# Designing a minibinder for a strand-rich site on a Neisseria protein

A site built from β-strands poses a double chemical problem: exposed backbone groups need precisely placed hydrogen-bond partners, while the side chains around them mix nonpolar, polar and charged character. The target here, a transferrin-binding protein-like solute binding protein from Neisseria, presents such a site to a 77-residue minibinder. All structures and binding effects described below are computed predictions, with no experimental measurement behind them.

Target sequence: MQSIGGFYTMLSVDGADNKVINRMGNPDILEVNGQKINLLPQTFDAANGMLSLSDNKIIRAIGTHLQYGHYGFYGSKKENGELNSSLVFYQGLMTPVEAMPQTGSAIYQGNAFYNDVSNINTVGSSLFNVDFSEKSLTGGVYSAEGRFNPVMLQANIAGNRFVYVDGTTKNSMSGIFLGPQAEEMAGRFDHPSEGKSGTFGAAMLKE

Starting binder sequence: SGMKIQLAELPPLFLIDVPRDLLIDLVAEIEKNGMKVHILGTYDDNPDLIQITANRTPNPDDAEIMREIVARLNRRR

The predicted pose of the binder on its target:
């Protein structure tokens, strides 16, 4: 078992239940109220970097391109194909706080899942400029195909986590750095002022 | 003694881990000073620990105010 961090929101008829993950565990297993959920099927095509599987009972939309973590969506379906309950999450092997860079900057690039009234787990890209000296980051989630407008994001770094909440709109994001030397990052955003939400995962670009 | 409040100070906000039994008192003290509280969630392996944020006001003394609130509530533990 390894030190994992993360977050999930469980959505059901009773509302939203938000949980912070910071424990010893397996990053491929999401534990919810004592129940273990295998995020990955026993076989899947890893070459795509994204897993999207739906049958008559379960829907998964999971980013698989990161070495140290996963992010996305796991849900149950009614017989008519509509969602019954769902988990939006990110989880992975946290960078030790003492291993976090304290100076310099880096660009992280990857993928995302985006949601709004017209988009359900629509695949997008993610890009962040991270300044370890200022303990801040800016960036966003984007659609190369124009399926949604860019989502602008920002946060501040606290140890191996990043967080931002707008005090007026309550638009927010949060996430973690992953890997032994902050090689990756994963997180989520929720912009209630615009009815937008999503998850993302990105890896540091090597120059 | 029991679990203590943990405070991280960031440029626009505070990030706080607070024991459940101190949550109501902490939120009341923070909001009395004009800062906006947002509950991020509970820890999945510790249901008595809650992560919150508090947005700073333009008052430059917010950090000292927050440190005093946290220290005072932690002394009850």
């Amino acid at each position: 078992m390894q030190s994992i961090g993360g977050f999930y929101t469980m959505l059901s008829v009773d509302g939203a239940d938000n949980k912070v993950i910071n424990r010893m565990g397996n990053p491929d297993i999401l534990e919810v109220n004592g129940q273990k959920i295998n995020l990955l099927p026993q076989t899947f095509d890893a070459a795509n970097g994204m897993l999207s599987l739906s049958d008559n009972k379960i829907i998964r939309a999971i980013g698989t391109h990161l070495q140290y973590g996963h992010y996305g969506f796991y849900g149950s379906k009614k017989e008519n194909g509509e969602l019954n309950s769902s988990l939006v999450f990110y989880q992975g092997l946290m960078t030790p706080v003492e291993a976090m860079p304290q100076t310099g900057s880096a660009i992280y690039q990857g993928n995302a899942f985006y949601n709004d009234v017209s988009n359900i787990n629509t695949v997008g890209s993610s890009l962040f400029n991270v300044d370890f000296s200022e303990k801040s980051l800016t960036g966003g989630v984007y659609s190369a195909e124009g399926r949604f407008n860019p989502v602008m994001l920002q946060a501040n770094i606290a140890g191996n986590r990043f967080v931002y909440v707008d005090g007026t709109t309550k638009n927010s994001m949060s996430g973690i750095f992953l890997g032994p030397q902050a090689e990756e990052m994963a997180g989520r955003f929720d912009h209630p002022s615009e009815g937008k939400s999503g998850t993302f995962g990105a890896a540091m670009l090597k120059e | 003694s029991g679990m203590k409040i943990q405070l991280a100070e960031l440029p626009p906000l505070f990030l706080i881990d607070v024991p459940r039994d101190l949550l109501i008192d902490l939120v009341a003290e923070i909001e009395k000073n004009g800062m906006k509280v947002h509950i991020l969630g509970t820890y999945d392996d510790n249901p008595d620990l809650i992560q919150i944020t508090a947005n700073r006001t333009p008052n430059p003394d917010d950090a000292e105010i927050m440190r005093e609130i946290v220290a005072r509530l932690n002394r009850r533990r």

Initially, the binder's third strand pairs with the backbone of target Asn18 and Val20, while neighbouring strands and loops lie against the target segment from Asn156 to Gly167. Each variant is made from the running best and compared with it.

## 1. K36P, H38T and T42V

The variant carrying K36P, H38T and T42V shows a gain in predicted affinity. In a binder loop, Pro36 rests against target Gly167, which lysine only grazed. On the third strand, Thr38 keeps histidine's contact with target Val165 and adds a hydrogen bond to target Lys170.

Binder Val42 gives up a hydrogen bond to target Lys19 but preserves the backbone pairing, and binder Leu40 gains a backbone hydrogen bond to target Asn18. Threonine and valine both suit strands and may support this pairing, although no single mutation can be credited. All three are carried forward.

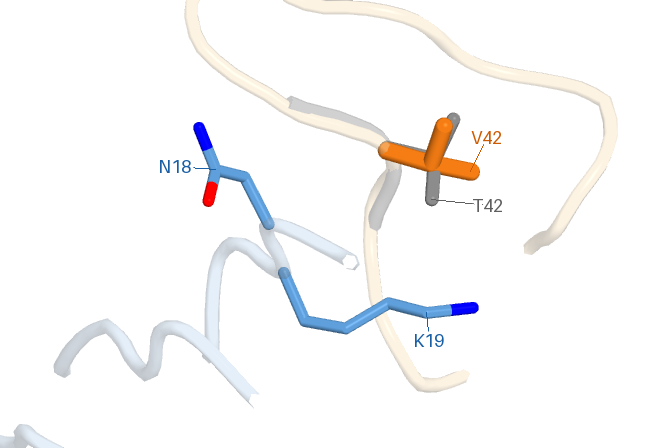
T42V beside target Asn18 and Lys19, with the old side chain in gray, the new one in orange and target residues in blue. Each close-up shows one of several predicted models, with close polar atoms joined by dashes; only those that persist from model to model count as bonds in the text.

## 2. V42T and Y43H

Once V42T and Y43H are made, the binder is expected to grip the target far more loosely than the running best does. Threonine retains the third strand's backbone pairing. Next to it, binder Tyr43 lay against target Val20 and Asn22, whereas histidine reaches only Val20. Binder Asp44 also loses target Lys19, and binder Asp45 shifts from target Arg23 to Asn22. The smaller, more polar ring may cover this surface poorly, though its effect is not isolated. Neither mutation is kept.

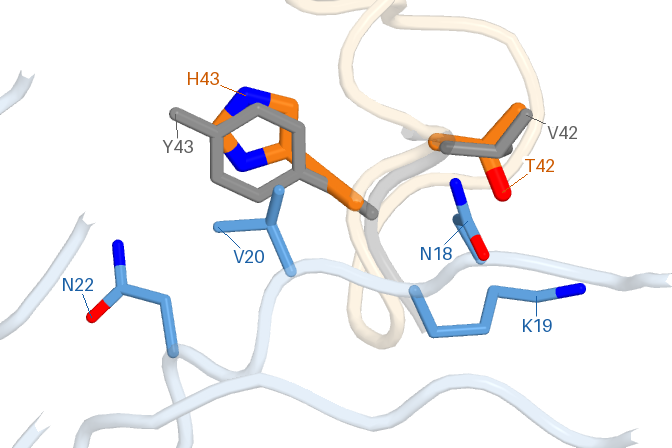
V42T and Y43H with target Asn18, Lys19, Val20 and Asn22.

## 3. L40S and N55D

Modelling suggests that L40S with N55D severely hinders recognition of the target. No reliable bound arrangement emerges, so the new contacts are unknown. Previously, binder Leu40 bonded through its backbone to target Asn18, while Asn55, on the binder's fourth strand, bonded to the backbone of target Val165. Aspartate adds a charge and lacks asparagine's side-chain hydrogen-bond donor, a plausible handicap here. The running best stands.

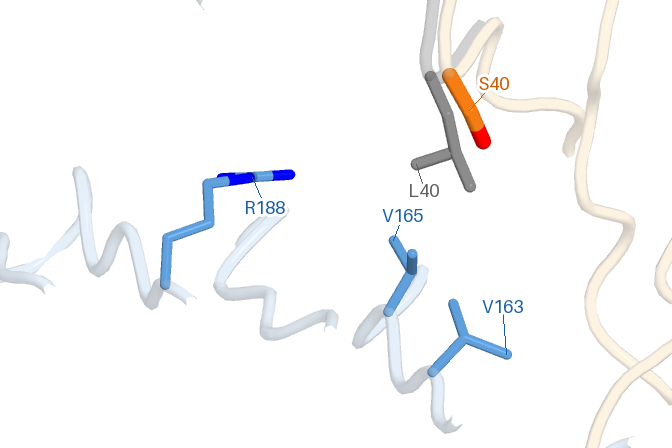
L40S near target Val163, Val165 and Arg188.

## 4. L40S and Y43F

Against the running best, L40S and Y43F are predicted to make a much poorer binder. Phenylalanine preserves the contacts with target Val20 and Asn22. Binder Ser40, however, loses the bond to target Asn18, and the binder's Pro11 and Pro12 lose their target contacts. New contacts from binder residues 42, 44 and 45 do not compensate. Either the lost leucine bulk or the missing tyrosine hydroxyl could matter, and both mutations are dropped.

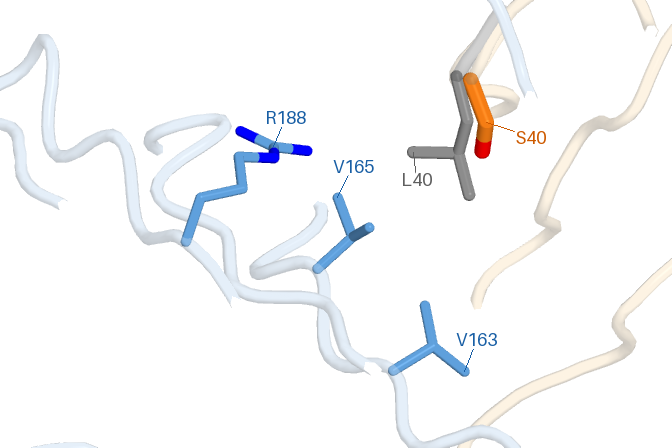
L40S with target Val163, Val165 and Arg188.

## 5. P12A and L15W

Combining P12A and L15W brings a gain in predicted affinity. On the binder's second strand, Leu15 touched only target Val163; tryptophan spreads across target Ala158, Arg161, Phe162 and Val163. Its broad indole ring can cover both nonpolar groups and the flank of an arginine, a likely benefit.

In the preceding binder loop, Ala12 stays against target Tyr164 and exchanges packing on target Asn156 for a backbone hydrogen bond, so it may also contribute. Both mutations join the running best, although binder Asp45 loses target Arg23.

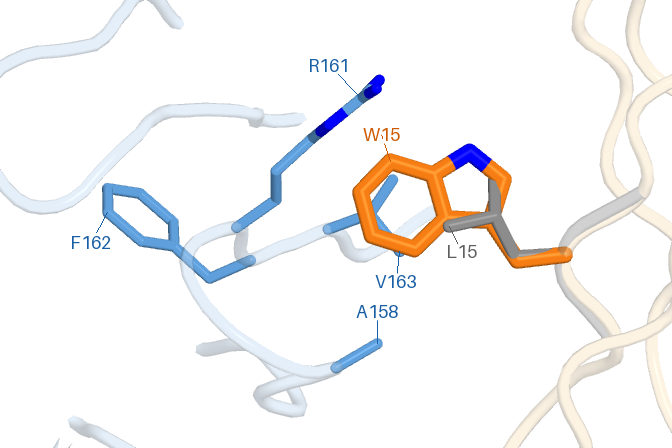
L15W with target Ala158, Arg161, Phe162 and Val163.

## 6. L10V, V42L and Q51R

With L10V, V42L and Q51R in place, the modelled grip is far looser. Binder Val10, on the first strand, still meets target Asn156 and Ala158, and binder Leu42 keeps its pairing while adding contact with target Lys19. On the fourth strand, Arg51 touches target Val20 as glutamine did, but brings a positive charge close to target Arg161. Repulsion is a reasonable, unproven explanation. None of the mutations is retained.

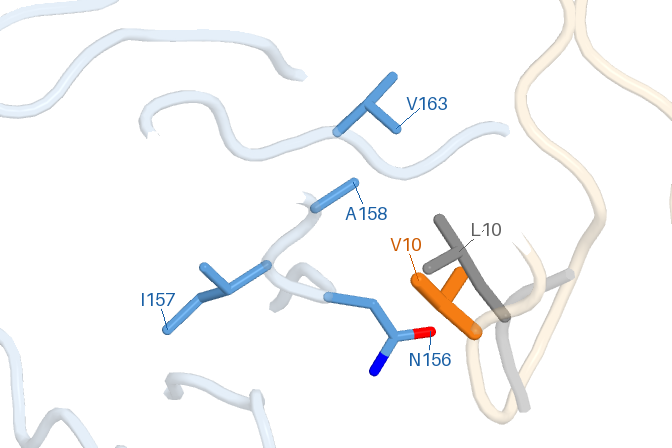
L10V near target Asn156, Ile157, Ala158 and Val163.

## 7. L10Q, A12T, W15Y and D44E

The calculations suggest that L10Q, A12T, W15Y and D44E together greatly impair recognition. The binder cannot be placed with confidence, leaving only the old contacts as a guide. Glutamine makes the residue facing target Ala158 polar, tyrosine shrinks the ring over target Val163, and glutamate lengthens a loop residue whose backbone paired with target Val20. Any could contribute, and all four mutations are discarded.

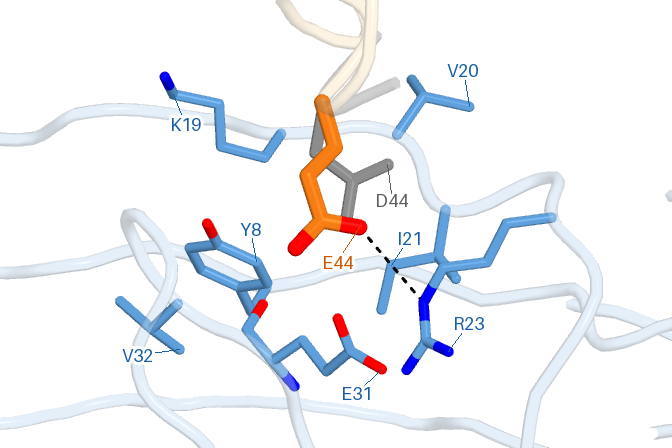
D44E amid target residues including Tyr8, Lys19, Val20, Ile21 and Arg23.

## 8. I24A, L40K, V42T and P58D

Relative to the running best, I24A, L40K, V42T and P58D are predicted to leave binding about unchanged. Binder positions 24, in the first helix, and 58, in a loop, have no lasting target contact before or after, and Thr42 keeps the strand pairing.

Binder Lys40 loses the bond to target Asn18 and merely brushes the surface, so that bond appears dispensable here. Binder Thr38 loses target Val165, perhaps offset by new contacts from binder Asp44 and Asp45 to target Asn22. The variant is not adopted.

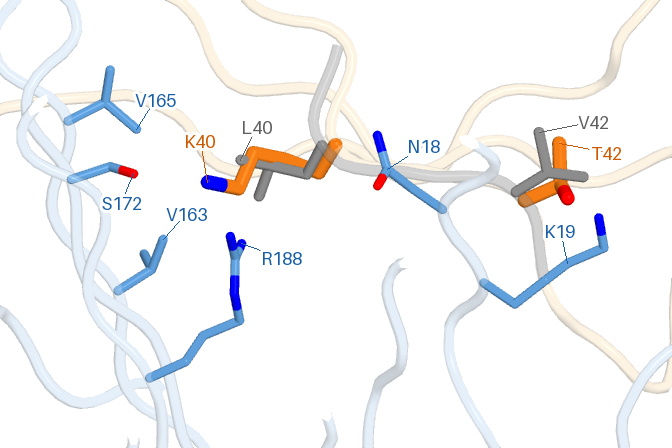
L40K and V42T with target Asn18, Lys19, Val163, Val165, Ser172 and Arg188.

## 9. L23F, T53V and E68D

The L23F, T53V and E68D variant gives rough parity in predicted affinity. The binder's helical positions 23 and 68 form no persistent target contact. On its fourth strand, Val53 replaces threonine's hydroxyl with a methyl group and still lies against target Val165. That nonpolar match yields no net benefit in this combination, where binder Ala12 loses target Asn156 and Tyr164, and binder Leu13 loses target Val165. The running best is unchanged.

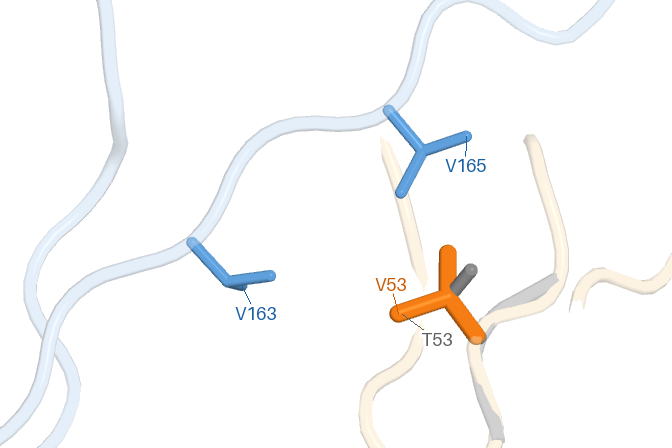
T53V beside target Val163 and Val165.

## 10. L10V, V37I, L40Q and N55S

After L10V, V37I, L40Q and N55S, the binder is expected to hold the target much more loosely. Its Ile37 preserves the third strand's backbone bond to target Lys170, but its Val10 no longer reaches target Ala158 and its Gln40 loses the bond to target Asn18.

Binder Ser55 forfeits the hydrogen bond to target Val165 and only skims target Gly167, perhaps because serine is too short. These losses probably accumulate, outweighing new contacts with target Lys19 and Asn22. Nothing is carried forward.

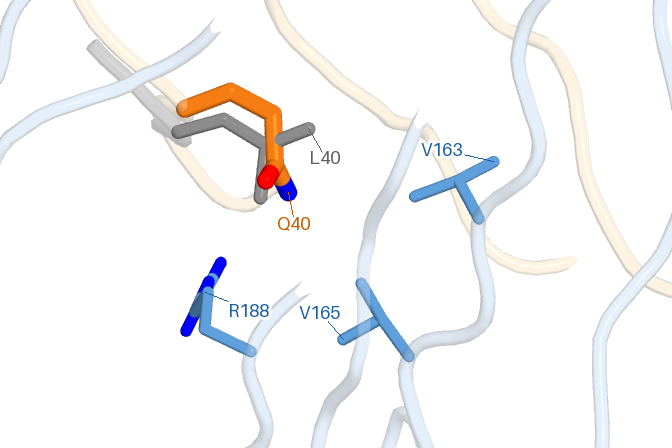
L40Q near target Val163, Val165 and Arg188.

## 11. L10A, W15F, L40S and N55D

Modelling indicates that L10A, W15F, L40S and N55D strongly hinder recognition. No dependable complex is obtained. The variant repeats the unfavourable pair from variant 3 and also shrinks the binder side chains that covered target Asn156, Ala158 and Val163. Whether that shrinkage does further harm cannot be resolved, and the running best stays.

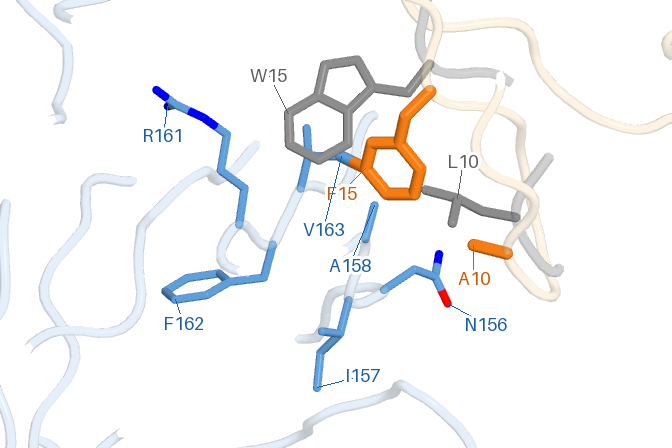
W15F and L10A with target Asn156, Ile157, Ala158, Arg161, Phe162 and Val163.

## 12. L23F, I24D, K32R and T53V

Against the running best, L23F, I24D, K32R and T53V are predicted to make a better binder. Its Val53 meets target Val165 as threonine did, its Ala12 loses target Asn156 and Tyr164, and the mutated first-helix positions remain without stable target contacts.

The contacts do not explain the gain. Variant 9 shared L23F and T53V, so the difference may lie in I24D, K32R or the retained binder Glu68, possibly acting through the binder's own fold. All four mutations are kept.

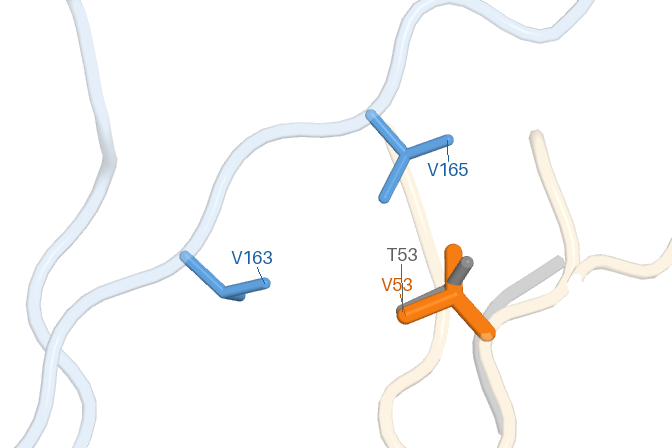
T53V with target Val163 and Val165.

## 13. P11Y, P36Y and L40M

Introducing P11Y, P36Y and L40M produces a loss in predicted affinity. Binder Tyr11 only grazes target Asn156, where proline sat closely. Binder Tyr36 lies against target Lys170 instead of Gly167, and the hydrogen bonds from binder Val37 and Thr38 to that lysine disappear. Binder Met40 trades the bond to target Asn18 for contact with target Val165. The rigid prolines may have helped position their loops, and they remain in the unchanged running best.

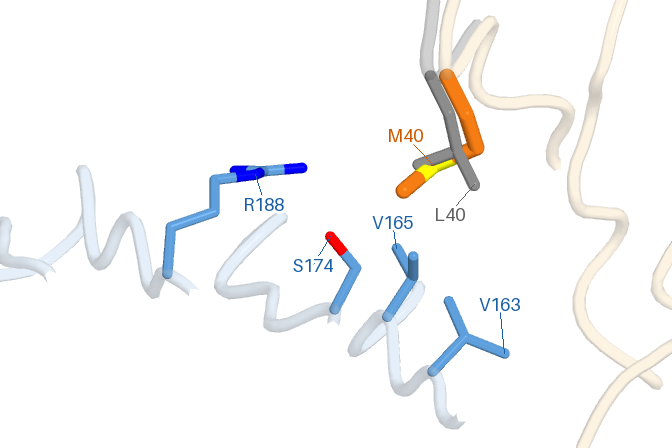
L40M near target Val163, Val165, Ser174 and Arg188.

## 14. L40E and D44R

Once L40E and D44R are made, the computed grip becomes far weaker. No trustworthy bound structure results. In the running best, binder Asp44 touches and hydrogen-bonds to target Tyr8 while pairing with the backbone of target Val20. Arginine adds bulk and reverses the charge there, while glutamate places an acid near the target's nonpolar Val163 and Val165. Either could be disruptive, and neither is kept.

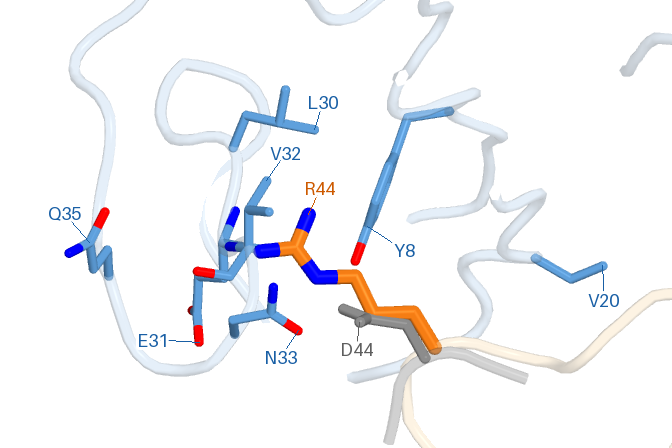
D44R laid onto the earlier design's pose, near target residues including Tyr8, Val20 and Glu31.

## 15. V37I and L40F

The model suggests that V37I with L40F has little effect on recognition. Both third-strand positions keep their backbone bonds, to target Lys170 and Asn18 respectively. Binder Phe40 adds contacts with target Phe7, Val163 and Ser174, while binder Asp44 exchanges target Tyr8 for Ile21 and Asn22. An aromatic ring thus seems to fit, but the extra contact brings no clear advantage, and the running best is retained.

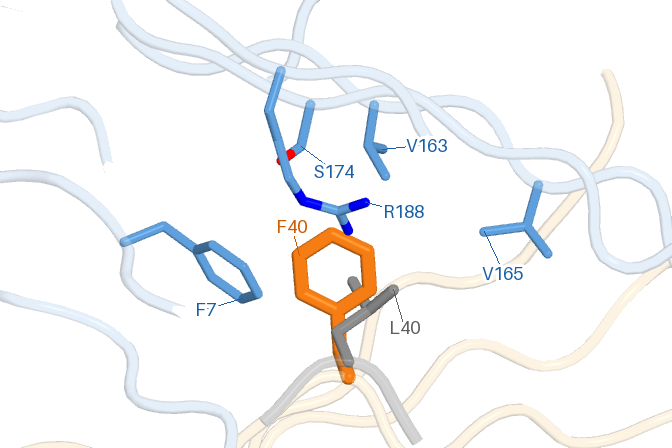
L40F with target Phe7, Val163, Val165, Ser174 and Arg188.

## What the target asks of a binder

The overall best is variant 12, which carries P12A, L15W, L23F, I24D, K32R, K36P, H38T, T42V and T53V. It is predicted to bind far better than the starting design, with a confidently modelled interface.

Final binder sequence: SGMKIQLAELPALFWIDVPRDLFDDLVAEIERNGMPVTILGVYDDNPDLIQIVANRTPNPDDAEIMREIVARLNRRR

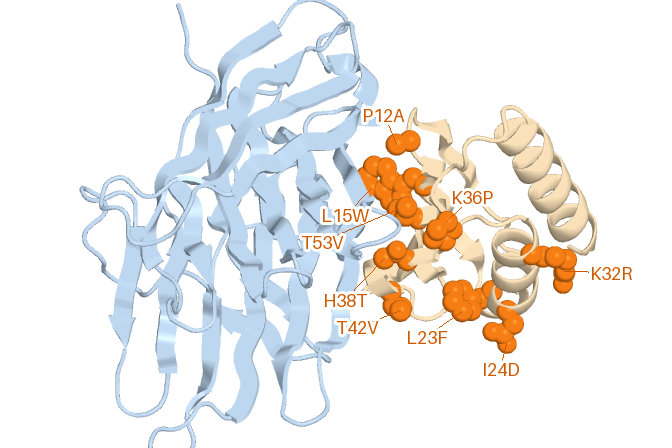
The final complex, with the target in pale blue, the binder in pale orange and side chains that differ from the start as orange spheres.

The predictions favor a binder whose backbone, at Val42 and Asp44, pairs with target Asn18 and Val20, with binder Tyr43 covering target Val20 and Asn22. Alongside, they favor a broad aromatic ring at binder position 15 spanning target Ala158 and Arg161 to Val163, and nonpolar Leu10 and Pro11 against target Asn156. Target Val165 is best met by the binder's compact Thr38 and Val53, with an amide at position 55 bonding to its backbone. Binder Pro36 covers target Gly167, while binder Val37 and Thr38 hydrogen-bond to target Lys170.

Because mutations always come in groups, the cautions remain inferences. Binder position 40 accommodates leucine, phenylalanine or lysine, whereas serine, glutamine and glutamate appear only in much poorer variants. The predictions also argue against replacing the binder's Leu10, Tyr43, Asp44 or Asn55, and against putting a positive charge at position 51, beside target Arg161.